Mutating a minibinder against a glutaredoxin-related protein

The target is a glutaredoxin-related protein from Pasteurellaceae, or possibly one domain of it: MKPIVYFAPWCPDTAPFFAELERLHADVEKVDMVGNPAGLKAFLKLRDNHPAFESVKQNGYIGIPALLLDNGDVVLDKDQLAAIFNK

The starting binder has 92 residues: GAADDLRFLNGVLSVFAPSVEDLATMRRLVAEVEDEDPVSVARARRIIDRLRADGVTDVRAAVDRIPDDLPLPPGSPGYRLAARIHARVFRR

In silico complex, binder last:
């Protein structure tokens, strides 16, 4: 399964997260949850059921961009991407 | 039309659905951007009122009413309203 990043274009974290993915040459599927009802529903299901979102829920954040890896892990912090996609 | 209202509603729902559970709270919070876009806020509240009259009280239940294949174009009124709400209401 190709990793999936859920995002909204107007979120201030989107551009730097995508820039890091591009720098690392990470091949991911990009899902705009604002313009895509199926994408929104998939993101909500992930957010509701994945422990990686515990902190963002407590802080009242949406939790995007969110990168879902093929092993089921979720990455919310762009500073962790190099360790995942490093060469 | 009805399809246009669903597209608009999807835009507003996308920003609220992660953390807001009921439509009454959503209805109150959209007013935070009334100064920027009073027409869209009034539209959002009208649509929310119709859903509540139909017995829908839950934001996630409203999300379930949106067909999976009903895209919301960037730059549409619902898309822009979602962006305004995110910036004003869901500041990090």
């Amino acid at each position: 399964m190709k990793p999936i990043v859920y995002f909204a274009p107007w979120c201030p974290d989107t551009a730097p997260f995508f820039a890091e993915l591009e720098r690392l040459h990470a091949d991911v599927e990009k899902v705009d949850m604002v313009g895509n009802p199926a994408g929104l529903k998939a993101f909500l299901k992930l957010r509701d059921n994945h422990p990686a979102f515990e902190s963002v829920k407590q802080n009242g954040y949406i939790g995007i961009p969110a990168l879902l890896l093929d092993n089921g892990d979720v990455v919310l912090d762009k500073d962790q991407l190099a360790a995942i996609f490093n060469k | 039309g009805a399809a246009d209202d669903l597209r608009f509603l999807n835009g507003v729902l996308s920003v609220f659905a992660p953390s807001v559970e009921d439509l009454a709270t959503m209805r109150r919070l959209v007013a935070e951007v009334e100064d920027e876009d009073p027409v869209s806020v009034a539209r959002a509240r009208r649509i929310i009122d119709r859903l509540r009259a139909d017995g829908v009280t839950d934001v996630r239940a409203a999300v379930d009413r949106i067909p999976d294949d009903l895209p919301l174009p960037p730059g549409s009124p619902g898309y822009r309203l979602a962006a305004r709400i995110h910036a004003r209401v869901f500041r990090r």

The site centres on a target loop and helix carrying Val34, Pro37, Leu40 and Leu44, a hydrophobic strip bordered by Lys41, Arg47 and Asp48. Target Trp10, Tyr61 and Ile62 extend it from other loops. The binder covers this surface with helices 1, 4 and 5 and neighbouring loops. From here on, target residues are labelled as such, and all others are the binder's.

All structures and mutation effects here are computed predictions rather than measurements. Each step mutates the running best, initially the starting binder.

Step 1 changes Ala83 to Ile in helix 5, where the alanine rests on target Trp10. Predicted binding is on par with that of the running best, so Ala83 stays. The isoleucine finds no steady contact, and its extra bulk seems to go unused.

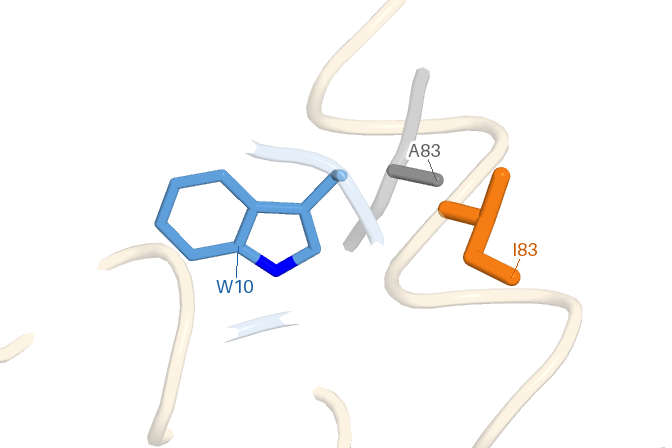
Ala83 to Ile beside target Trp10, with the old side chain gray, the new one orange and target residues blue. Throughout, dashed lines are the polar contacts of just the one model drawn; the text counts only contacts that most of the models share.

Step 2 changes Arg60 to Trp in helix 4. The arginine lies against target Leu44 and forms a salt bridge with target Asp48, though it is near the like charge of target Arg47. With this mutation, predicted binding comes out weaker, and Arg60 stays. Tryptophan touches target Leu44 and Lys45 but loses the salt bridge, and its large ring may suit this charged edge poorly.

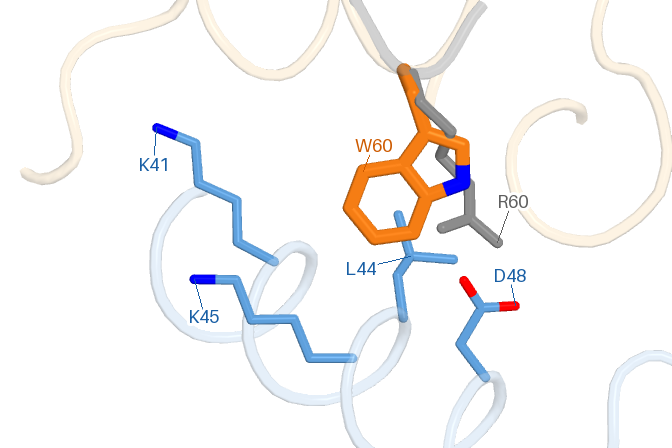
Arg60 to Trp with target Lys41, Leu44, Lys45 and Asp48.

Step 3 pairs Arg60 to Leu with Leu72 to Asn, at a loop position whose backbone hydrogen-bonds to that of target Gly35. Modelled engagement is essentially unchanged, and neither is kept. Leu60 only grazes the target, while Asn72 keeps the backbone bond and settles against target Gly35. Asn10 also gains a hydrogen bond to the backbone of target Met33. Either the salt bridge is dispensable or these gains offset its loss.

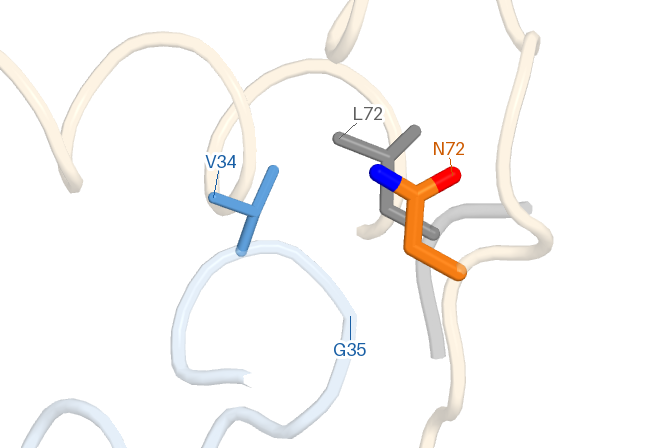
Leu72 to Asn beside target Val34 and Gly35.

Step 4 changes Ile66 to Arg and Pro67 to Asp, in the loop after helix 4. Ile66 rests on target Pro37 and hydrogen-bonds through its backbone to target Lys41, while Pro67 brushes both. Predicted binding is far worse than that of the running best, and the pair is dropped. No reliable bound arrangement emerges. Losing a hydrophobic contact or the proline's rigidity could each be responsible.

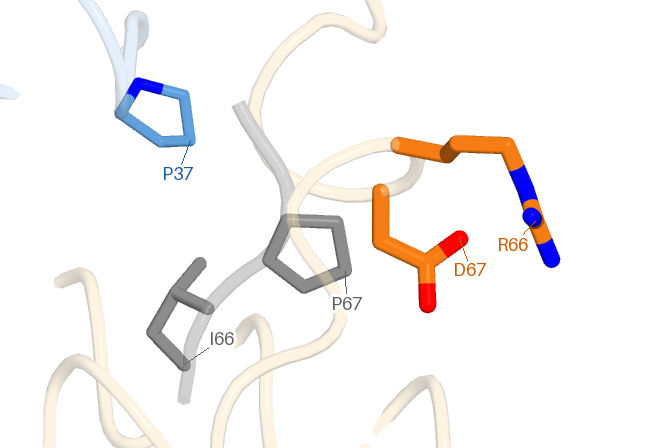
Ile66 to Arg and Pro67 to Asp, overlaid on the earlier pose near target Pro37.

Step 5 changes two loop residues, Asp68 to Leu and Arg92 to Trp. Asp68 touches target Ala38 and pairs with target Lys41, while Arg92 touches target Tyr61 and pairs with target Asp13. Computed binding comes out weaker, so neither is kept. Leu68 meets target Ala38 and Lys41, Trp92 moves to target Trp10, Cys11 and Pro12, and His86 reaches target Ile62. The added packing apparently fails to repay two lost salt bridges.

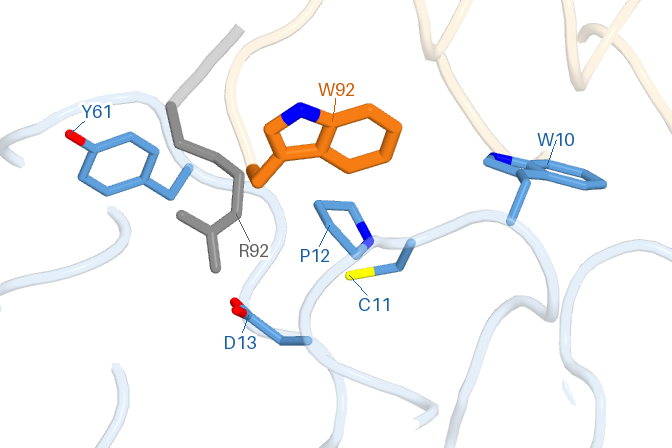
Arg92 to Trp with target Trp10, Cys11, Pro12, Asp13 and Tyr61.

Step 6 changes His86 to Trp, where helix 5 leans on target Trp10. Predicted engagement holds about level, and His86 stays. The larger ring keeps that contact and adds target Pro12, which suggests there is room here but little reward for filling it.

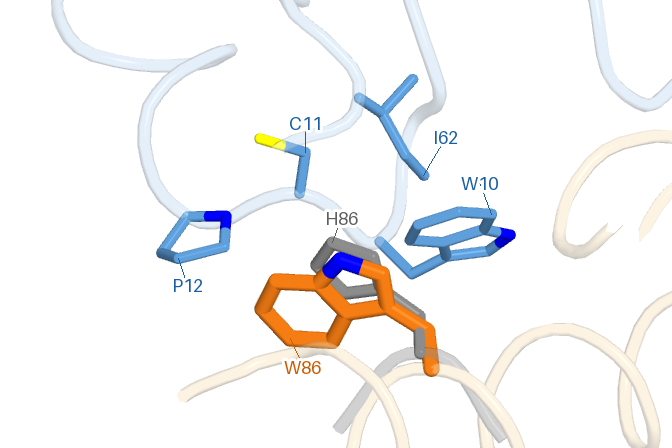
His86 to Trp with target Trp10, Cys11, Pro12 and Ile62.

Step 7 combines Val15 to Ile, a helix 1 contact with target Trp10, and Arg92 to Lys, at the chain's end by target Asp13 and Tyr61. Expected binding is on par with that of the running best, which stands. Ile15 still meets target Trp10, and Lys92 keeps target Tyr61 without the salt bridge. That terminal charge pair therefore seems to matter little.

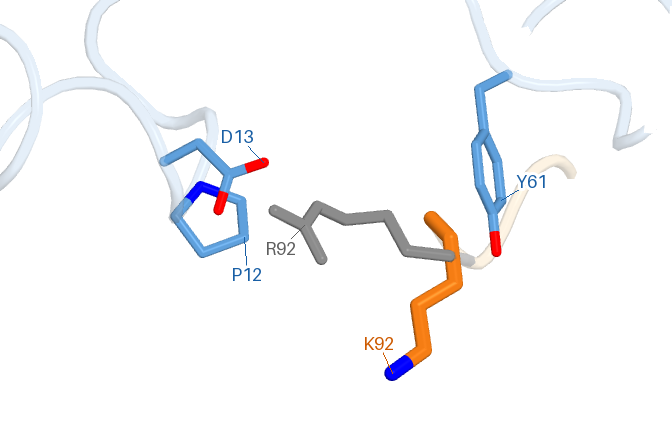
Arg92 to Lys near target Pro12, Asp13 and Tyr61.

Step 8 changes Pro71 to Arg, at a loop position that only skims target Gly35 and Pro37. With this mutation, predicted binding comes out stronger, and the variant becomes the running best. The arginine lies against target Asn36, so its length and polarity probably let it use a surface the proline could not reach.

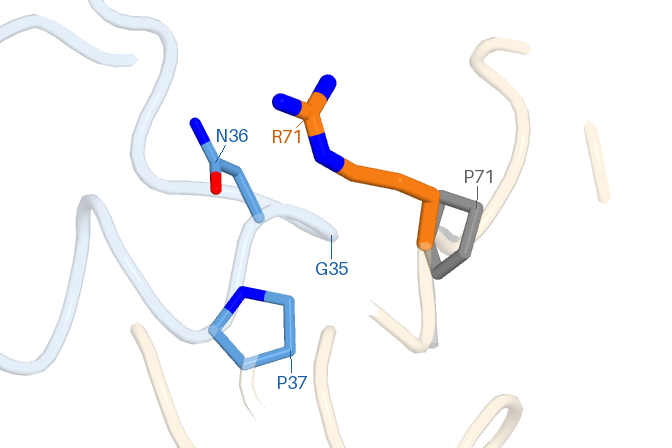
Pro71 to Arg beside target Gly35, Asn36 and Pro37.

Step 9 changes Gly11 to Ser and His86 to Ile. Gly11, in helix 1, lightly contacts target Val34, and His86 sits on target Trp10. Modelled engagement falls sharply, and both are discarded. The variant cannot be placed with confidence, so contacts offer no explanation. Crowding at position 11 and loss of the ring at 86 are both possible.

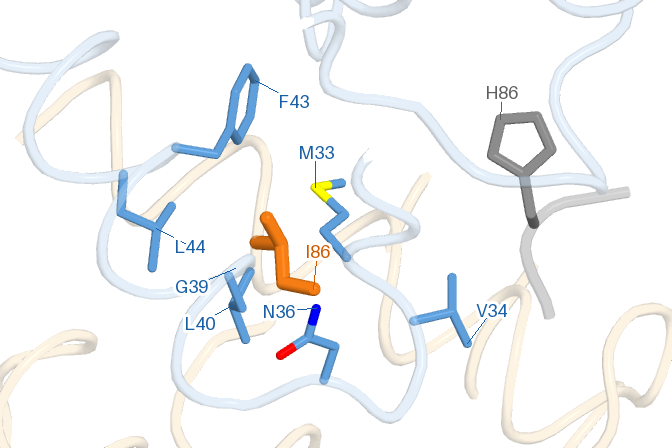
His86 to Ile, overlaid on the earlier pose, with target residues including Val34, Leu40 and Leu44.

Step 10 changes Ala17 to Gly, where helix 1 meets target Leu44. Predicted binding is worse than that of the running best, so Ala17 stays. Glycine hardly reaches the leucine. The missing methyl group probably costs some packing, and glycine may also loosen the helix.

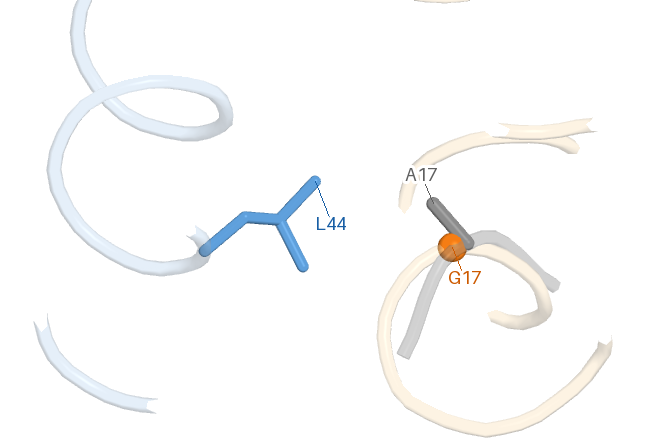
Ala17 to Gly beside target Leu44.

Step 11 changes Val63 to Met and Tyr79 to Ile. Val63, in helix 4, sits against target Leu40 and Lys41. Tyr79, in helix 5, covers target Pro9, Asp32 and Val34 and hydrogen-bonds to the aspartate. Computed binding comes out far weaker, and neither is kept. There is no dependable bound structure to inspect. Isoleucine lacks tyrosine's ring and hydroxyl, and methionine may be too long, but the effects cannot be separated.

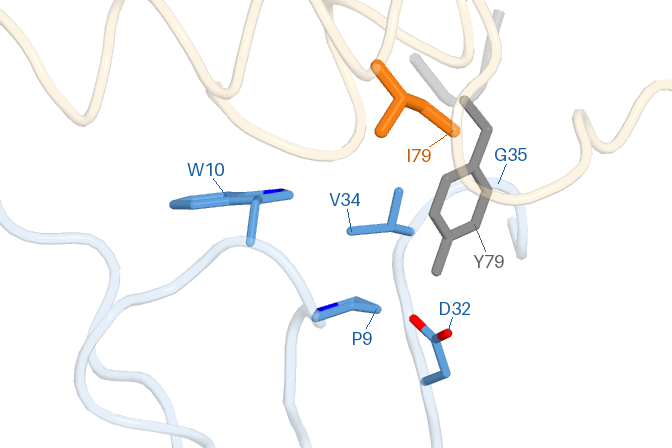
Tyr79 to Ile with target Pro9, Trp10, Asp32, Val34 and Gly35.

Step 12 changes Leu13 to Phe, a helix 1 position just within reach of target Leu40, and Arg71 to Glu, at the contact with target Asn36. Predicted engagement wanes, and the pair is dropped. Phe13 remains marginal, Glu71 loses target Asn36, and Ser14 slips off target Leu40. This fits a useful role for Arg71, although the phenylalanine may share the blame.

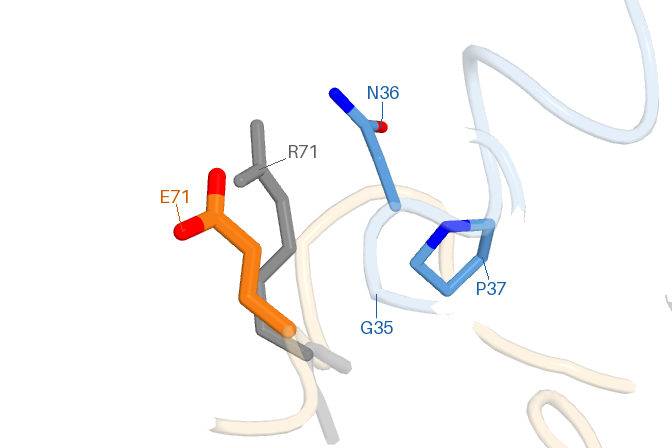
Arg71 to Glu beside target Gly35, Asn36 and Pro37.

Step 13 changes Pro67 to Asn, where the loop brushes target Pro37 and Lys41. Predicted binding is far worse than that of the running best, and Pro67 stays. No convincing complex forms in the model. Since the proline touches so little, its likely job is to shape the loop for its neighbours, which could also account for step 4.

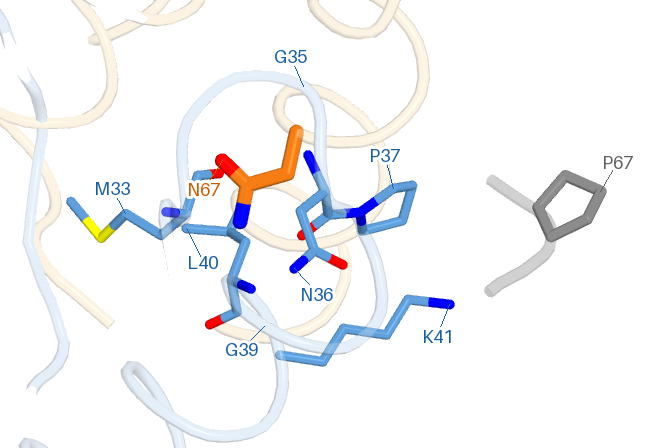
Pro67 to Asn, overlaid on the earlier pose, with target residues including Pro37 and Lys41.

Step 14 changes Ser14 to Tyr and Ala82 to Leu. Ser14, in helix 1, lies against target Leu40, and Ala82, in helix 5, grazes target Trp10 and Val34. Modelled binding comes out far weaker, and both are discarded. The binder's placement becomes uncertain. Both mutations enlarge small residues facing the target, so crowding is a plausible cause.

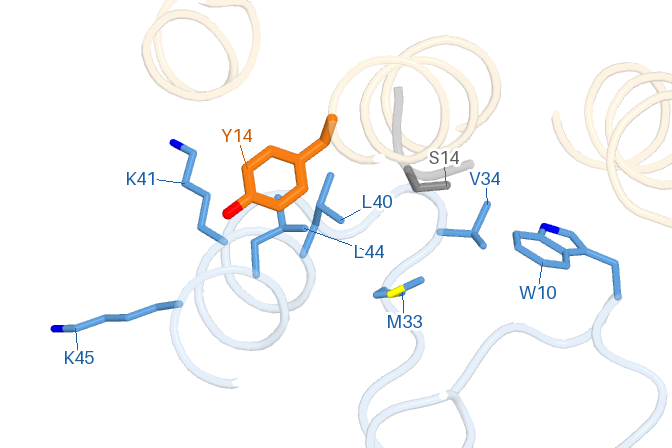
Ser14 to Tyr, overlaid on the earlier pose, with target residues including Trp10, Val34 and Leu40.

Step 15 changes Asn10 to Gln in helix 1 and Ile66 to Val in the loop. In the running best both touch target Pro37, and the backbone of Ile66 bonds to target Lys41. Predicted engagement intensifies, and both mutations join the running best. Val66 preserves the old contacts, while Gln10 adds hydrogen bonds to the backbone of target Met33 and Val34. Glutamine's extra reach may help, though neither mutation is tested alone.

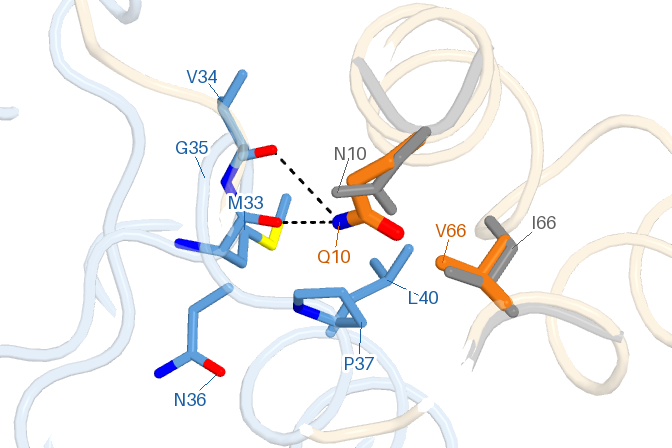
Asn10 to Gln and Ile66 to Val, with target residues including Met33, Val34 and Pro37.

Step 16 changes that new Gln10 to Ile, along with Leu72 to Tyr, where the leucine touches target Gly35 and shares a backbone hydrogen bond with it. Expected binding is worse than that of the running best, so neither is kept. Ile10 still meets target Pro37, but its side chain cannot hydrogen-bond. Tyr72 retains the backbone bond and loses the packing. Either loss could contribute.

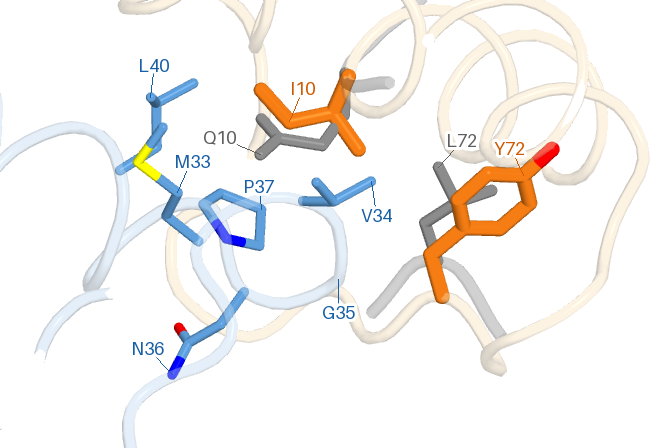
Gln10 to Ile and Leu72 to Tyr, with target residues including Met33, Val34, Gly35 and Pro37.

Step 17 changes Ala17 to Leu, again opposite target Leu44. With this mutation, predicted binding comes out weaker, and Ala17 stays. Leucine keeps the local contact, but Ser14 leaves target Leu40, Ala83 leaves target Trp10, and Pro18 loses its backbone hydrogen bond to target Arg47. The larger side chain seems to wedge the surfaces apart.

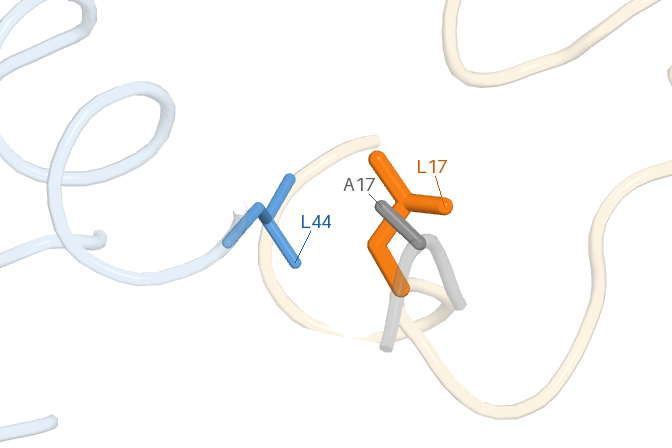
Ala17 to Leu beside target Leu44.

Step 18 changes Pro18 to Trp and Leu70 to Ala. Pro18, just past helix 1, touches target Leu44, Arg47 and Ile62, while Leu70 skims target Gly35 and Pro37 from its loop. Modelled engagement strengthens, and both are carried forward. Trp18 keeps the backbone bond to target Arg47 and spreads over target Arg47, Gly60, Tyr61 and Ile62, giving up target Leu44. Arg92 leaves target Tyr61, and Ala70 remains peripheral. The broad ring plausibly suits this patch, but the gain belongs to the pair.

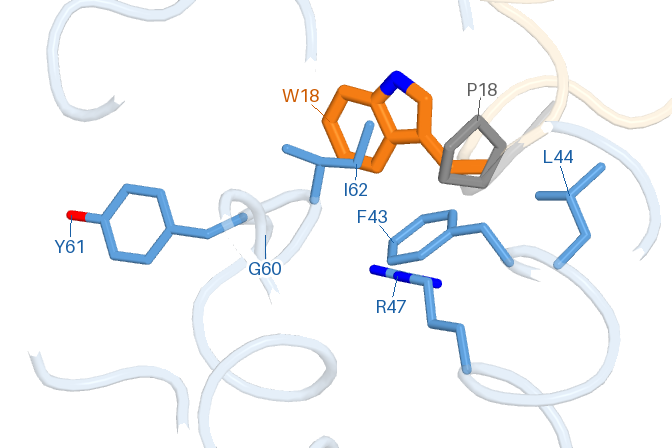
Pro18 to Trp with target Phe43, Leu44, Arg47, Gly60, Tyr61 and Ile62.

The best design overall carries Asn10 to Gln, Pro18 to Trp, Ile66 to Val, Leu70 to Ala and Pro71 to Arg. It has a confidently modelled interface and is predicted to bind far better than the start: GAADDLRFLQGVLSVFAWSVEDLATMRRLVAEVEDEDPVSVARARRIIDRLRADGVTDVRAAVDRVPDDARLPPGSPGYRLAARIHARVFRR

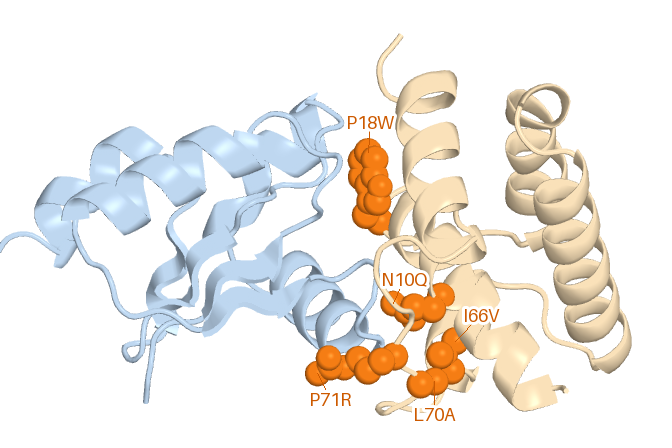
The final complex, with the target pale blue, the binder pale orange and mutated side chains as orange spheres.

Against this target, the predictions favor compact side chains over the hydrophobic strip, namely Ser14, Ala17, Val63 and Val66. Longer ones fit around it: Gln10 bonding to the backbone of target Met33, Arg71 on target Asn36, and Trp18 by target Tyr61. Tyr79 offers a ring and hydroxyl to target Asp32, while Val15, Ala83 and His86 surround target Trp10, where extra bulk brings no predicted gain. Asp68 and Arg60 complement target Lys41 and Asp48, and the backbone of Leu72 pairs with target Gly35.

The predictions disfavor replacing Pro67, shrinking or enlarging Ala17, and putting tryptophan at position 60. Less certainly, because the mutations come in pairs, they also argue against bulk at positions 14 and 82, purely hydrophobic side chains at 10 and 68, a negative charge at 71, and losing the rings at 79 and 86.